# Designing a minibinder for a cyclophilin TM1367-like protein

The target is a cyclophilin TM1367-like domain-containing protein from Chloroflexota.

Target sequence: MTRIIIISSDSIQLEAELNDTATADAIWNTLPYEARGSTWGDELYFAIPEELNLDLENGQDVVEIGDLGYWPVGNAFCIFFGSTPASTDERPRPASPVTVVGKVLGDATRLREVRAGVLVYVNKKV

Starting binder sequence: QPSPRTRALARMLRILKEMLERMISRGGSSEDIEELEEFISTVERRFDLAMERERQRRRRRRRRQ

Co-folded model of the target and the binder:
């Protein structure tokens, strides 16, 4: 079953597909919610309103543009759209390993339009 | 005895604060410094929450003894 989520703010709306990880299942079951978004280089992150308390599932310390991540350290949902301050090249690098839980459909670099501090809404696509 | 999550938060805070110090000493942009400070604040809130939960667990154990 394909699970599509909608990530939106005042300035942008993106769709993303969740993968079949157990972590993605847990995130799906927290939706819908809103959270205040923050940036860290070309990474948008925000707290998940429920404590998932999940260990890494094939944890990655380098990811791809468009990847969605679960960051256990921060209990956060992350979207990578370019390099971060931890990157050593053009690839996104999280501050510590994440579980990749999905991928943005389309052009993730549109997230450069999102400013730190805006409300972000995460919904299931019906 | 801090939990694995609390220890990971502490390690991350040390790393991020060292990164901030280096950024400031190199004359990093105010925008980049503010962004990193916000990131550190996020991790600090998570660390404080984890520590408070552990203090409450210690209080419950002492009452049972």
């Amino acid at each position: 079953m394909t699970r599509i989520i909608i990530i939106s703010s005042d300035s942008i709306q993106l769709e993303a597909e969740l993968n079949d990880t157990a972590t993605a299942d847990a995130i799906w079951n927290t939706l819908p919610y809103e959270a205040r978004g923050s940036t860290w280089g070309d990474e948008l992150y925000f707290a998940i309103p429920e404590e998932l308390n999940l260990d890494l599932e094939n944890g990655q310390d380098v990811v791809e543009i468009g990847d969605l991540g679960y960051w256990p350290v921060g209990n956060a949902f992350c979207i990578f759209f370019g390099s971060t301050p931890a990157s050593t090249d053009e690839r996104p690098r999280p501050a510590s390993p994440v579980t990749v839980v999905g991928k943005v459909l389309g052009d993730a670099t549109r997230l450069r339009e999102v400013r730190a501090g805006v409300l972000v809404y995460v919904n299931k696509k019906v | 005895q801090p939990s694995p999550r609390t220890r990971a938060l502490a390690r991350m805070l040390r790393i991020l604060k060292e990164m901030l110090e280096r950024m400031i000493s190199r004359g990093g942009s105010s925008e980049d410094i503010e962004e990193l400070e916000e990131f550190i604040s996020t991790v600090e809130r998570r660390f404080d929450l984890a520590m408070e939960r552990e203090r409450q667990r210690r209080r419950r154990r002492r009452r049972r003894q």

All structures and binding effects described here are computed predictions, and none was measured in an experiment.

## 1. Phe39 to Pro

With the binder's Phe39 changed to Pro, the variant scores far below the starting design, our first incumbent. Phe39, in helix 2, rests against the target's Trp40, Tyr45, Trp71 and Ala95, while the variant has no reliably predicted binding position. Proline probably both removes hydrophobic surface and disrupts the helix, since it lacks a backbone NH.

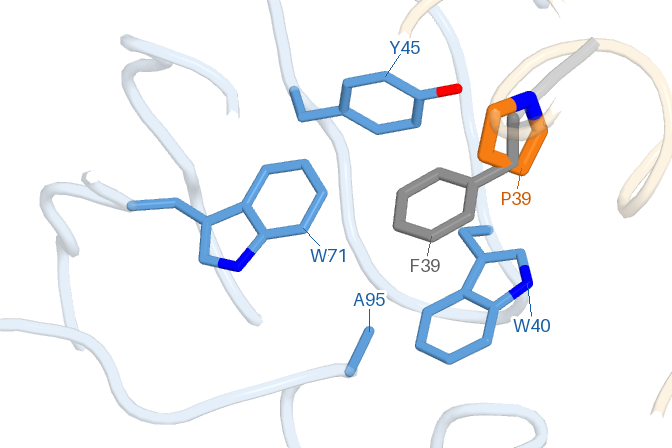
Phe39 to Pro, overlaid on the earlier design's pose, with the old side chain in gray, the new one in orange and target Trp40, Tyr45, Trp71 and Ala95 in blue. Dashes in these pictures mark polar contacts in a single prediction; the description keeps to bonds found in a majority of the models.

## 2. Met19 to Ile

Mutating Met19 to Ile in binder helix 1 lowers computed binding. Methionine lies against the target's Trp40; with isoleucine, the binder's placement becomes uncertain. Both are hydrophobic, so the likely difference is shape: isoleucine is shorter and branches next to the backbone.

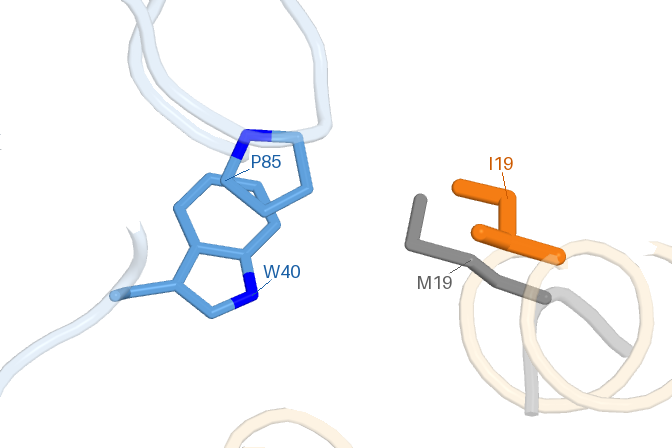
Met19 to Ile, with target Trp40 and Pro85.

## 3. Phe39 to Tyr

The binder's Phe39 to Tyr mutation scores below the incumbent. Only a hydroxyl is added, yet a defined fit against the target's Trp40, Tyr45, Trp71 and Ala95 gives way to an uncertain pose. This largely nonpolar patch may have no room for the hydroxyl, or no partner to replace the water it would shed.

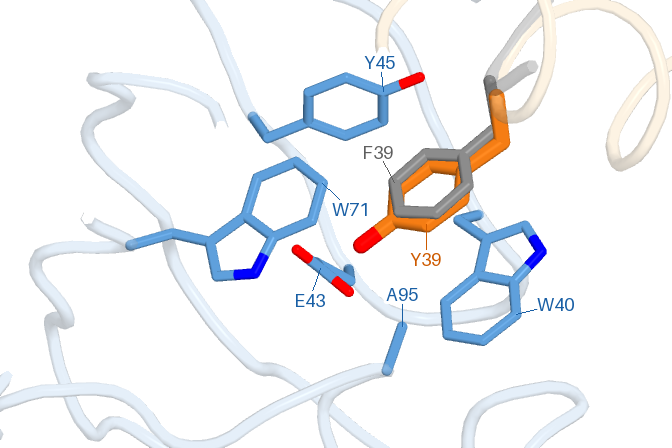
Phe39 to Tyr, with target Trp40, Glu43, Tyr45, Trp71 and Ala95.

## 4. Met19 to Tyr

Computed binding goes down when the binder's Met19 becomes Tyr. The complex is not dependably modelled, so we cannot say what replaces the contact with target Trp40. A rigid ring, like a branched chain, may be unable to follow the surface as flexible methionine does.

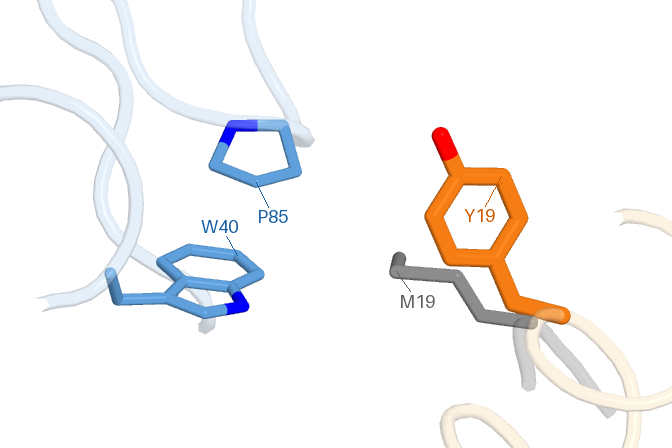
Met19 to Tyr, with target Trp40 and Pro85.

## 5. Met12 to Thr

Changing Met12 to Thr in binder helix 1 raises computed binding, and this variant becomes the incumbent. Methionine touches the target's Trp71, Val73, Ala95 and Ser96, whereas threonine keeps Val73 and forms a hydrogen bond to Ser96.

Elsewhere, the binder's Leu16 and Leu36 now meet target Trp40, and its Met19 reaches target Ala86. The smaller side chain may let both helices settle more closely against the surface.

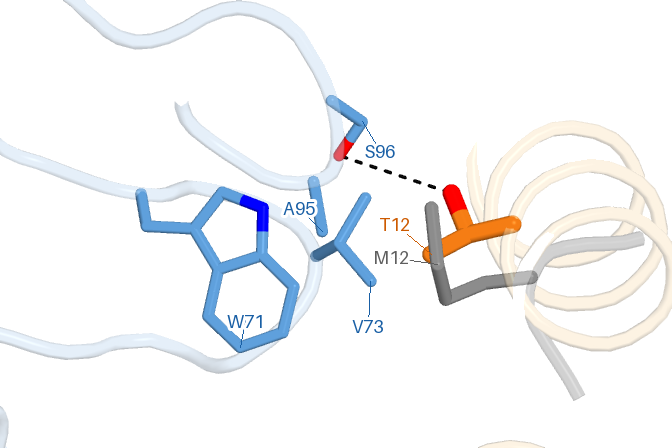
Met12 to Thr, with target Trp71, Val73, Ala95 and Ser96.

## 6. Met19 to Val

Replacing the binder's Met19 with Val gives a variant that scores far below the incumbent. Methionine now spans the target's Trp40, Pro85 and Ala86, and valine leaves the docking unresolved. Together with isoleucine and tyrosine, this suggests a need for both reach and flexibility.

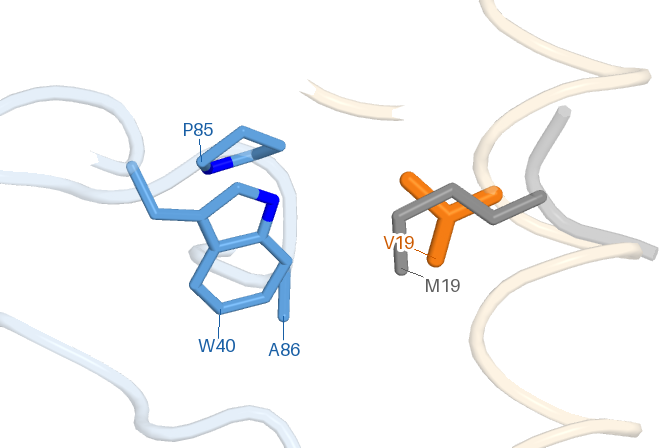
Met19 to Val, with target Trp40, Pro85 and Ala86.

## 7. Glu35 to His

Glu35 to His, in binder helix 2, sends computed binding sharply down. The glutamate lies along the target's Thr39 and Trp40, hydrogen bonding to Thr39 and the backbone of Gly41. No trustworthy pose emerges with histidine, whose ring probably cannot reproduce the carboxylate's bonding geometry.

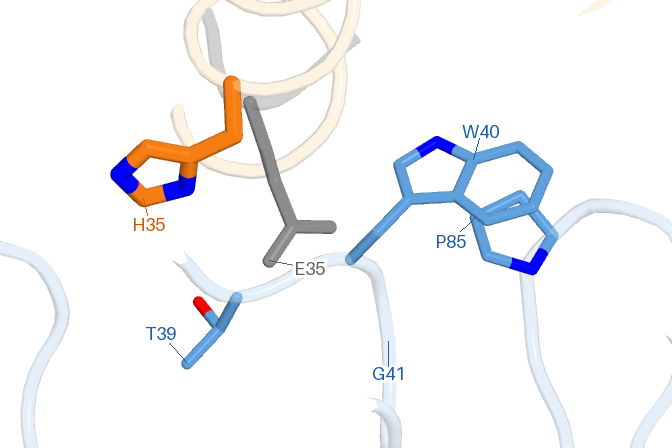
Glu35 to His, overlaid on the earlier design's pose, with target Thr39, Trp40, Gly41 and Pro85.

## 8. Arg46 to Gln

With Arg46 changed to Gln in binder helix 2, the variant scores about level with the incumbent and is not kept. Arginine makes a salt bridge to the target's Glu51, hydrogen bonds to the Val73 backbone and lies along Val73, Gly74 and Asn75. Glutamine retains only the contact with Val73 and Gly74, and the hydrogen bond from binder Thr12 to target Ser96 also disappears.

Other binder residues may compensate, since Arg53 now pairs with target Glu51 and Val43 meets target Val73.

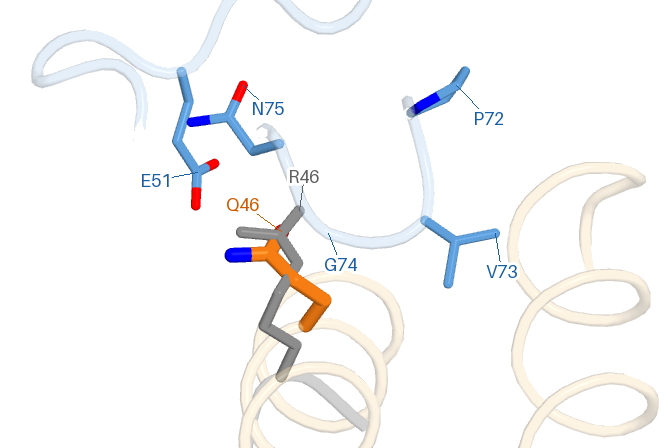
Arg46 to Gln, with target Glu51, Pro72, Val73, Gly74 and Asn75.

## 9. Arg5 to Asp

Computed binding falls with Arg5 to Asp, near the start of binder helix 1. Arginine hydrogen bonds to the target's Asn53, while aspartate makes no lasting contact. It is probably too short, and its negative charge may be unwelcome near the target's acidic Glu51 and Asp55.

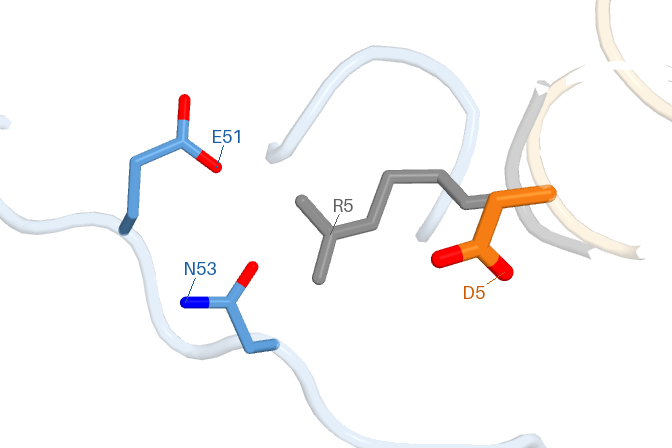
Arg5 to Asp, with target Glu51 and Asn53.

## 10. Leu9 to Ile

Leu9 to Ile, in binder helix 1, scores far above the incumbent and takes its place, with Thr12 retained. Both isomers sit against the target's Val73. The binder's Arg5 gains a salt bridge to target Asp55, while its Arg46 loses side-chain packing with Val73.

Branching nearer the backbone may position the helix better, though these modest contact changes do not fully explain so large a gain.

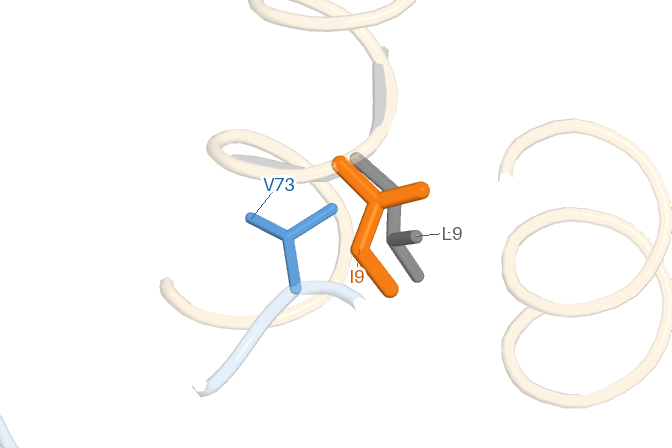
Leu9 to Ile, with target Val73.

## 11. Ile9 to Val

Shortening the binder's Ile9 to Val leaves computed binding essentially unchanged, so isoleucine stays. Valine preserves both the contact with target Val73 and the branch at the beta carbon, which suggests that this shape matters more than the extra carbon.

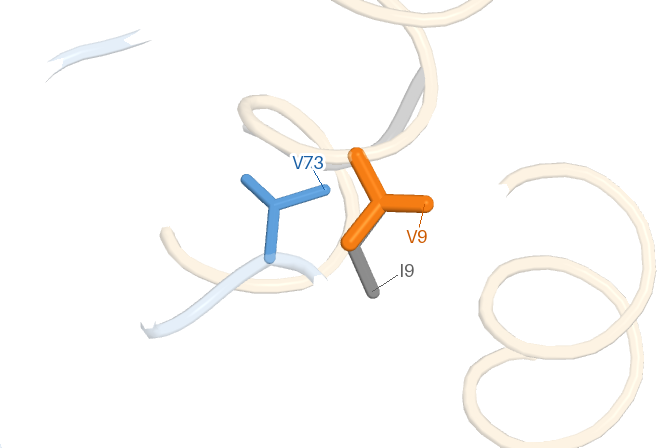
Ile9 to Val, with target Val73.

## 12. Glu35 to Thr

The variant carrying Glu35 to Thr in the binder scores far below the incumbent. Glutamate's hydrogen bonds to the target's Thr39 and Gly41 give way to a complex that cannot be placed with confidence. Threonine can form hydrogen bonds, but it is uncharged and probably too short to reach these partners.

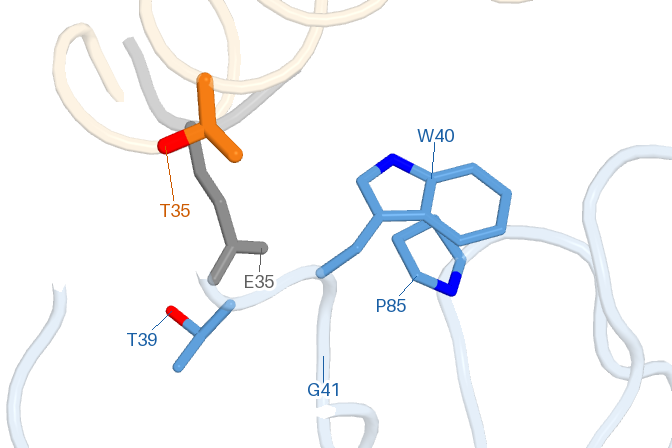
Glu35 to Thr, with target Thr39, Trp40, Gly41 and Pro85.

## 13. Glu35 to Met

Computed binding drops steeply when the binder's Glu35 becomes Met. Methionine still lies against target Trp40 but loses the interactions with Thr39 and Gly41, and binder Leu36 comes away from Trp40. Because methionine has comparable length, the result points to the missing carboxylate as the main cost.

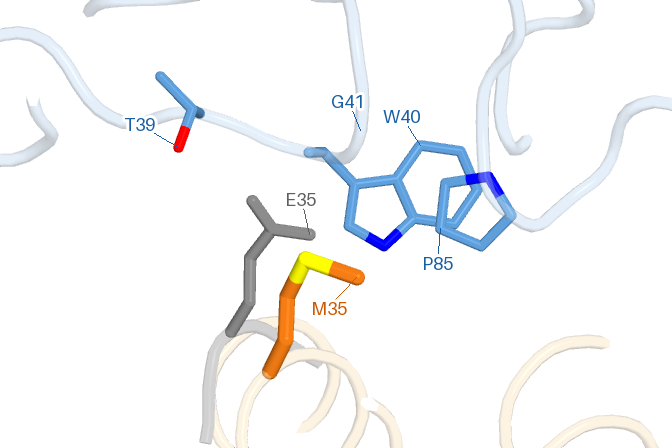
Glu35 to Met, with target Thr39, Trp40, Gly41 and Pro85.

## 14. Glu35 to Ile

Mutating the binder's Glu35 to Ile also scores far below the incumbent. Isoleucine only grazes target Trp40 and offers no hydrogen bonds to Thr39 or Gly41. Further along helix 2, Leu36 loses target Trp40 and Val43 loses target Trp71, suggesting that the glutamate helps hold the whole helix in place.

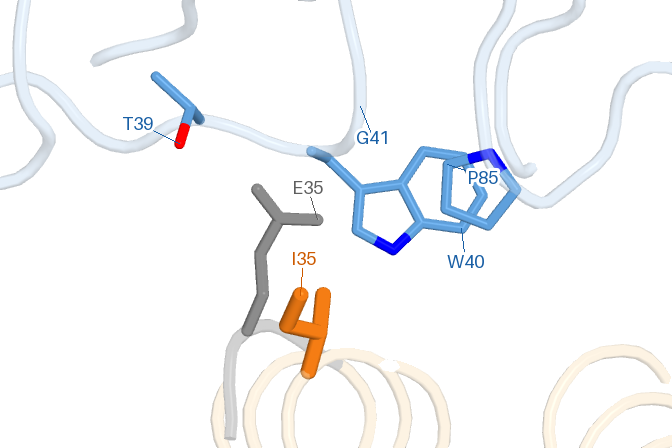
Glu35 to Ile, with target Thr39, Trp40, Gly41 and Pro85.

## 15. Phe39 to Leu

With the binder's Phe39 changed to Leu, computed binding goes up, and the new incumbent carries Ile9, Thr12 and Leu39. Leucine keeps the target's Trp40, Tyr45 and Trp71 but gives up Ala95, and binder Leu36 loosens its contact with Trp40.

Lost contacts do not explain a gain. One plausible reading is that leucine fits more easily among the aromatic rings while staying nonpolar, unlike tyrosine, and favoring a helix, unlike proline.

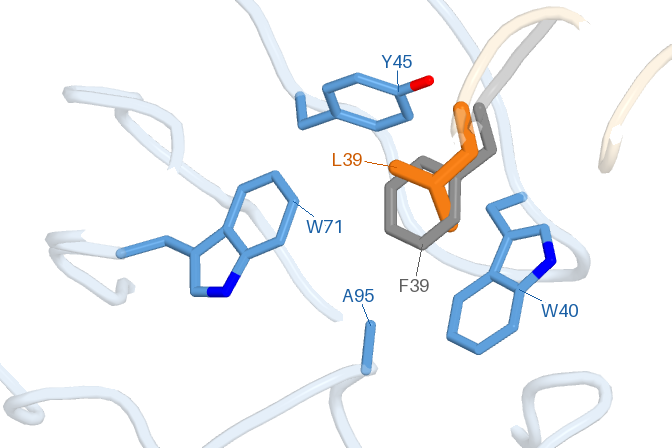
Phe39 to Leu, with target Trp40, Tyr45, Trp71 and Ala95.

## 16. Leu36 to Thr

Leu36 to Thr, in binder helix 2, scores roughly even with the incumbent and is not carried forward. Leucine only brushes target Trp40, whereas threonine hydrogen bonds to it. The binder's Met23 also meets target Pro85, and its Arg46 gains packing with Val73 and a hydrogen bond to the Pro72 backbone. Added contacts, then, need not improve predicted affinity.

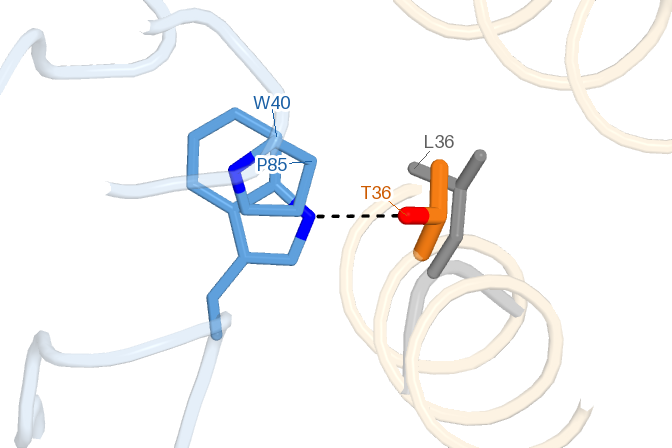
Leu36 to Thr, with target Trp40 and Pro85.

## 17. Ile9 to Tyr

Enlarging the binder's Ile9 to Tyr lowers computed binding. Tyrosine still touches target Val73, and binder Leu36 and Arg46 regain packing with target Trp40 and Val73, respectively. However, binder Arg5 no longer lies against target Asn53, so the bulky ring may be displacing this end of helix 1.

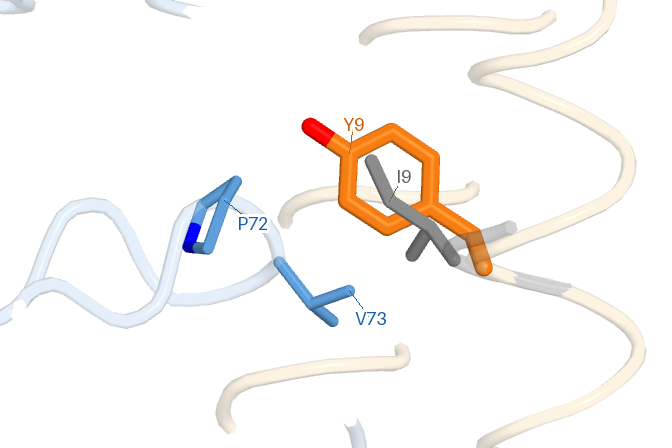
Ile9 to Tyr, with target Pro72 and Val73.

## 18. Ile9 to Val

The binder's Ile9 to Val mutation, now alongside Leu39, again scores about the same as the incumbent, which keeps isoleucine. Contact with target Val73 persists, supporting the idea that either compact, beta-branched residue suits this position.

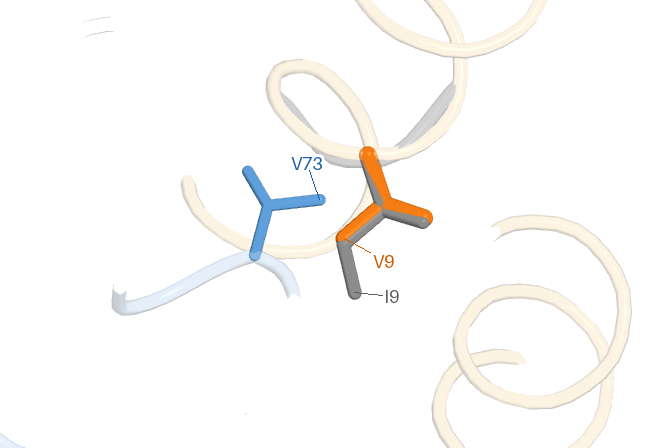
Ile9 to Val, with target Val73.

## 19. Arg46 to Leu

Replacing the binder's Arg46 with Leu brings computed binding far down. Leucine keeps the contact with target Gly74 but loses Asn75, the Glu51 salt bridge and the hydrogen bond to the Val73 backbone. Binder Arg5 also leaves its packing with Asn53 and its salt bridge with Asp55, gaining a hydrogen bond to the target's Pro72 backbone.

Glutamine was tolerated in an earlier incumbent, so the lost charge is probably not the whole story. A nonpolar residue may suit this polar edge poorly, and here no new salt bridge to Glu51 appears.

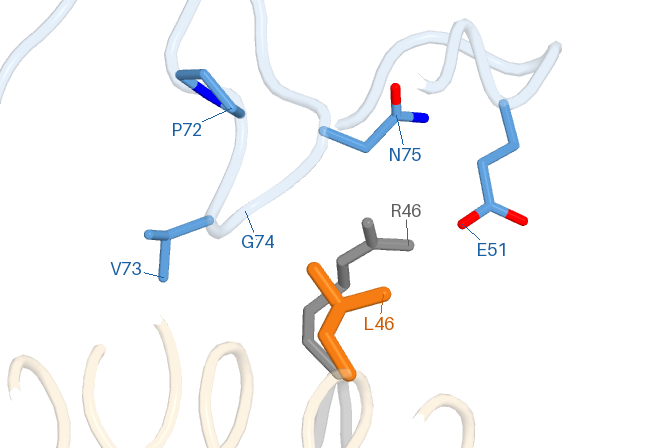
Arg46 to Leu, with target Glu51, Pro72, Val73, Gly74 and Asn75.

## The best design

The best design is variant 15, combining Leu9 to Ile, Met12 to Thr and Phe39 to Leu. It scores far above the starting design, and its interface is predicted with confidence.

Final binder sequence: QPSPRTRAIARTLRILKEMLERMISRGGSSEDIEELEELISTVERRFDLAMERERQRRRRRRRRQ

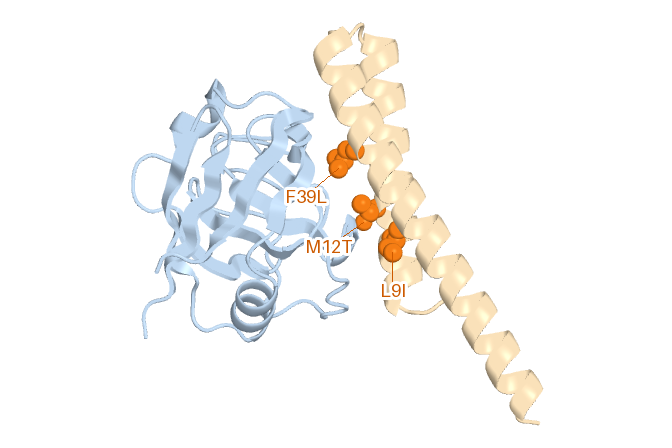
The whole final complex, with the target in pale blue, the binder in pale orange and the side chains that differ from the start as orange spheres.

## What this target wants from a binder

The predictions favor a hydrophobic center against the target's Trp40, Tyr45 and Trp71. Leucine at binder position 39 does better than phenylalanine, while tyrosine and proline do worse. Position 19 favors long, flexible methionine across target Trp40, Pro85 and Ala86. The binder's Leu16 and Val43 add nonpolar contacts, though neither was varied, and position 36 accepts leucine or threonine.

Near the target's Val73, compact side chains are preferred: isoleucine or valine at binder position 9, and threonine at position 12, where it can hydrogen bond to target Ser96.

Around this center, the predictions favor specific polar contacts. The binder's Glu35, bonded to target Thr39 and the Gly41 backbone, tolerates none of the replacements tried. Binder Arg5 suits the target's Asn53 and Asp55, and binder Arg46 and Arg53 pair with target Glu51, although glutamine can stand in at position 46 in the one setting tested.

The choices predicted to weaken binding, and so to avoid, are an acid at binder position 5, a bulky ring at 9, a branched or aromatic residue at 19, loss of the glutamate at 35, proline or tyrosine at 39, and leucine at 46.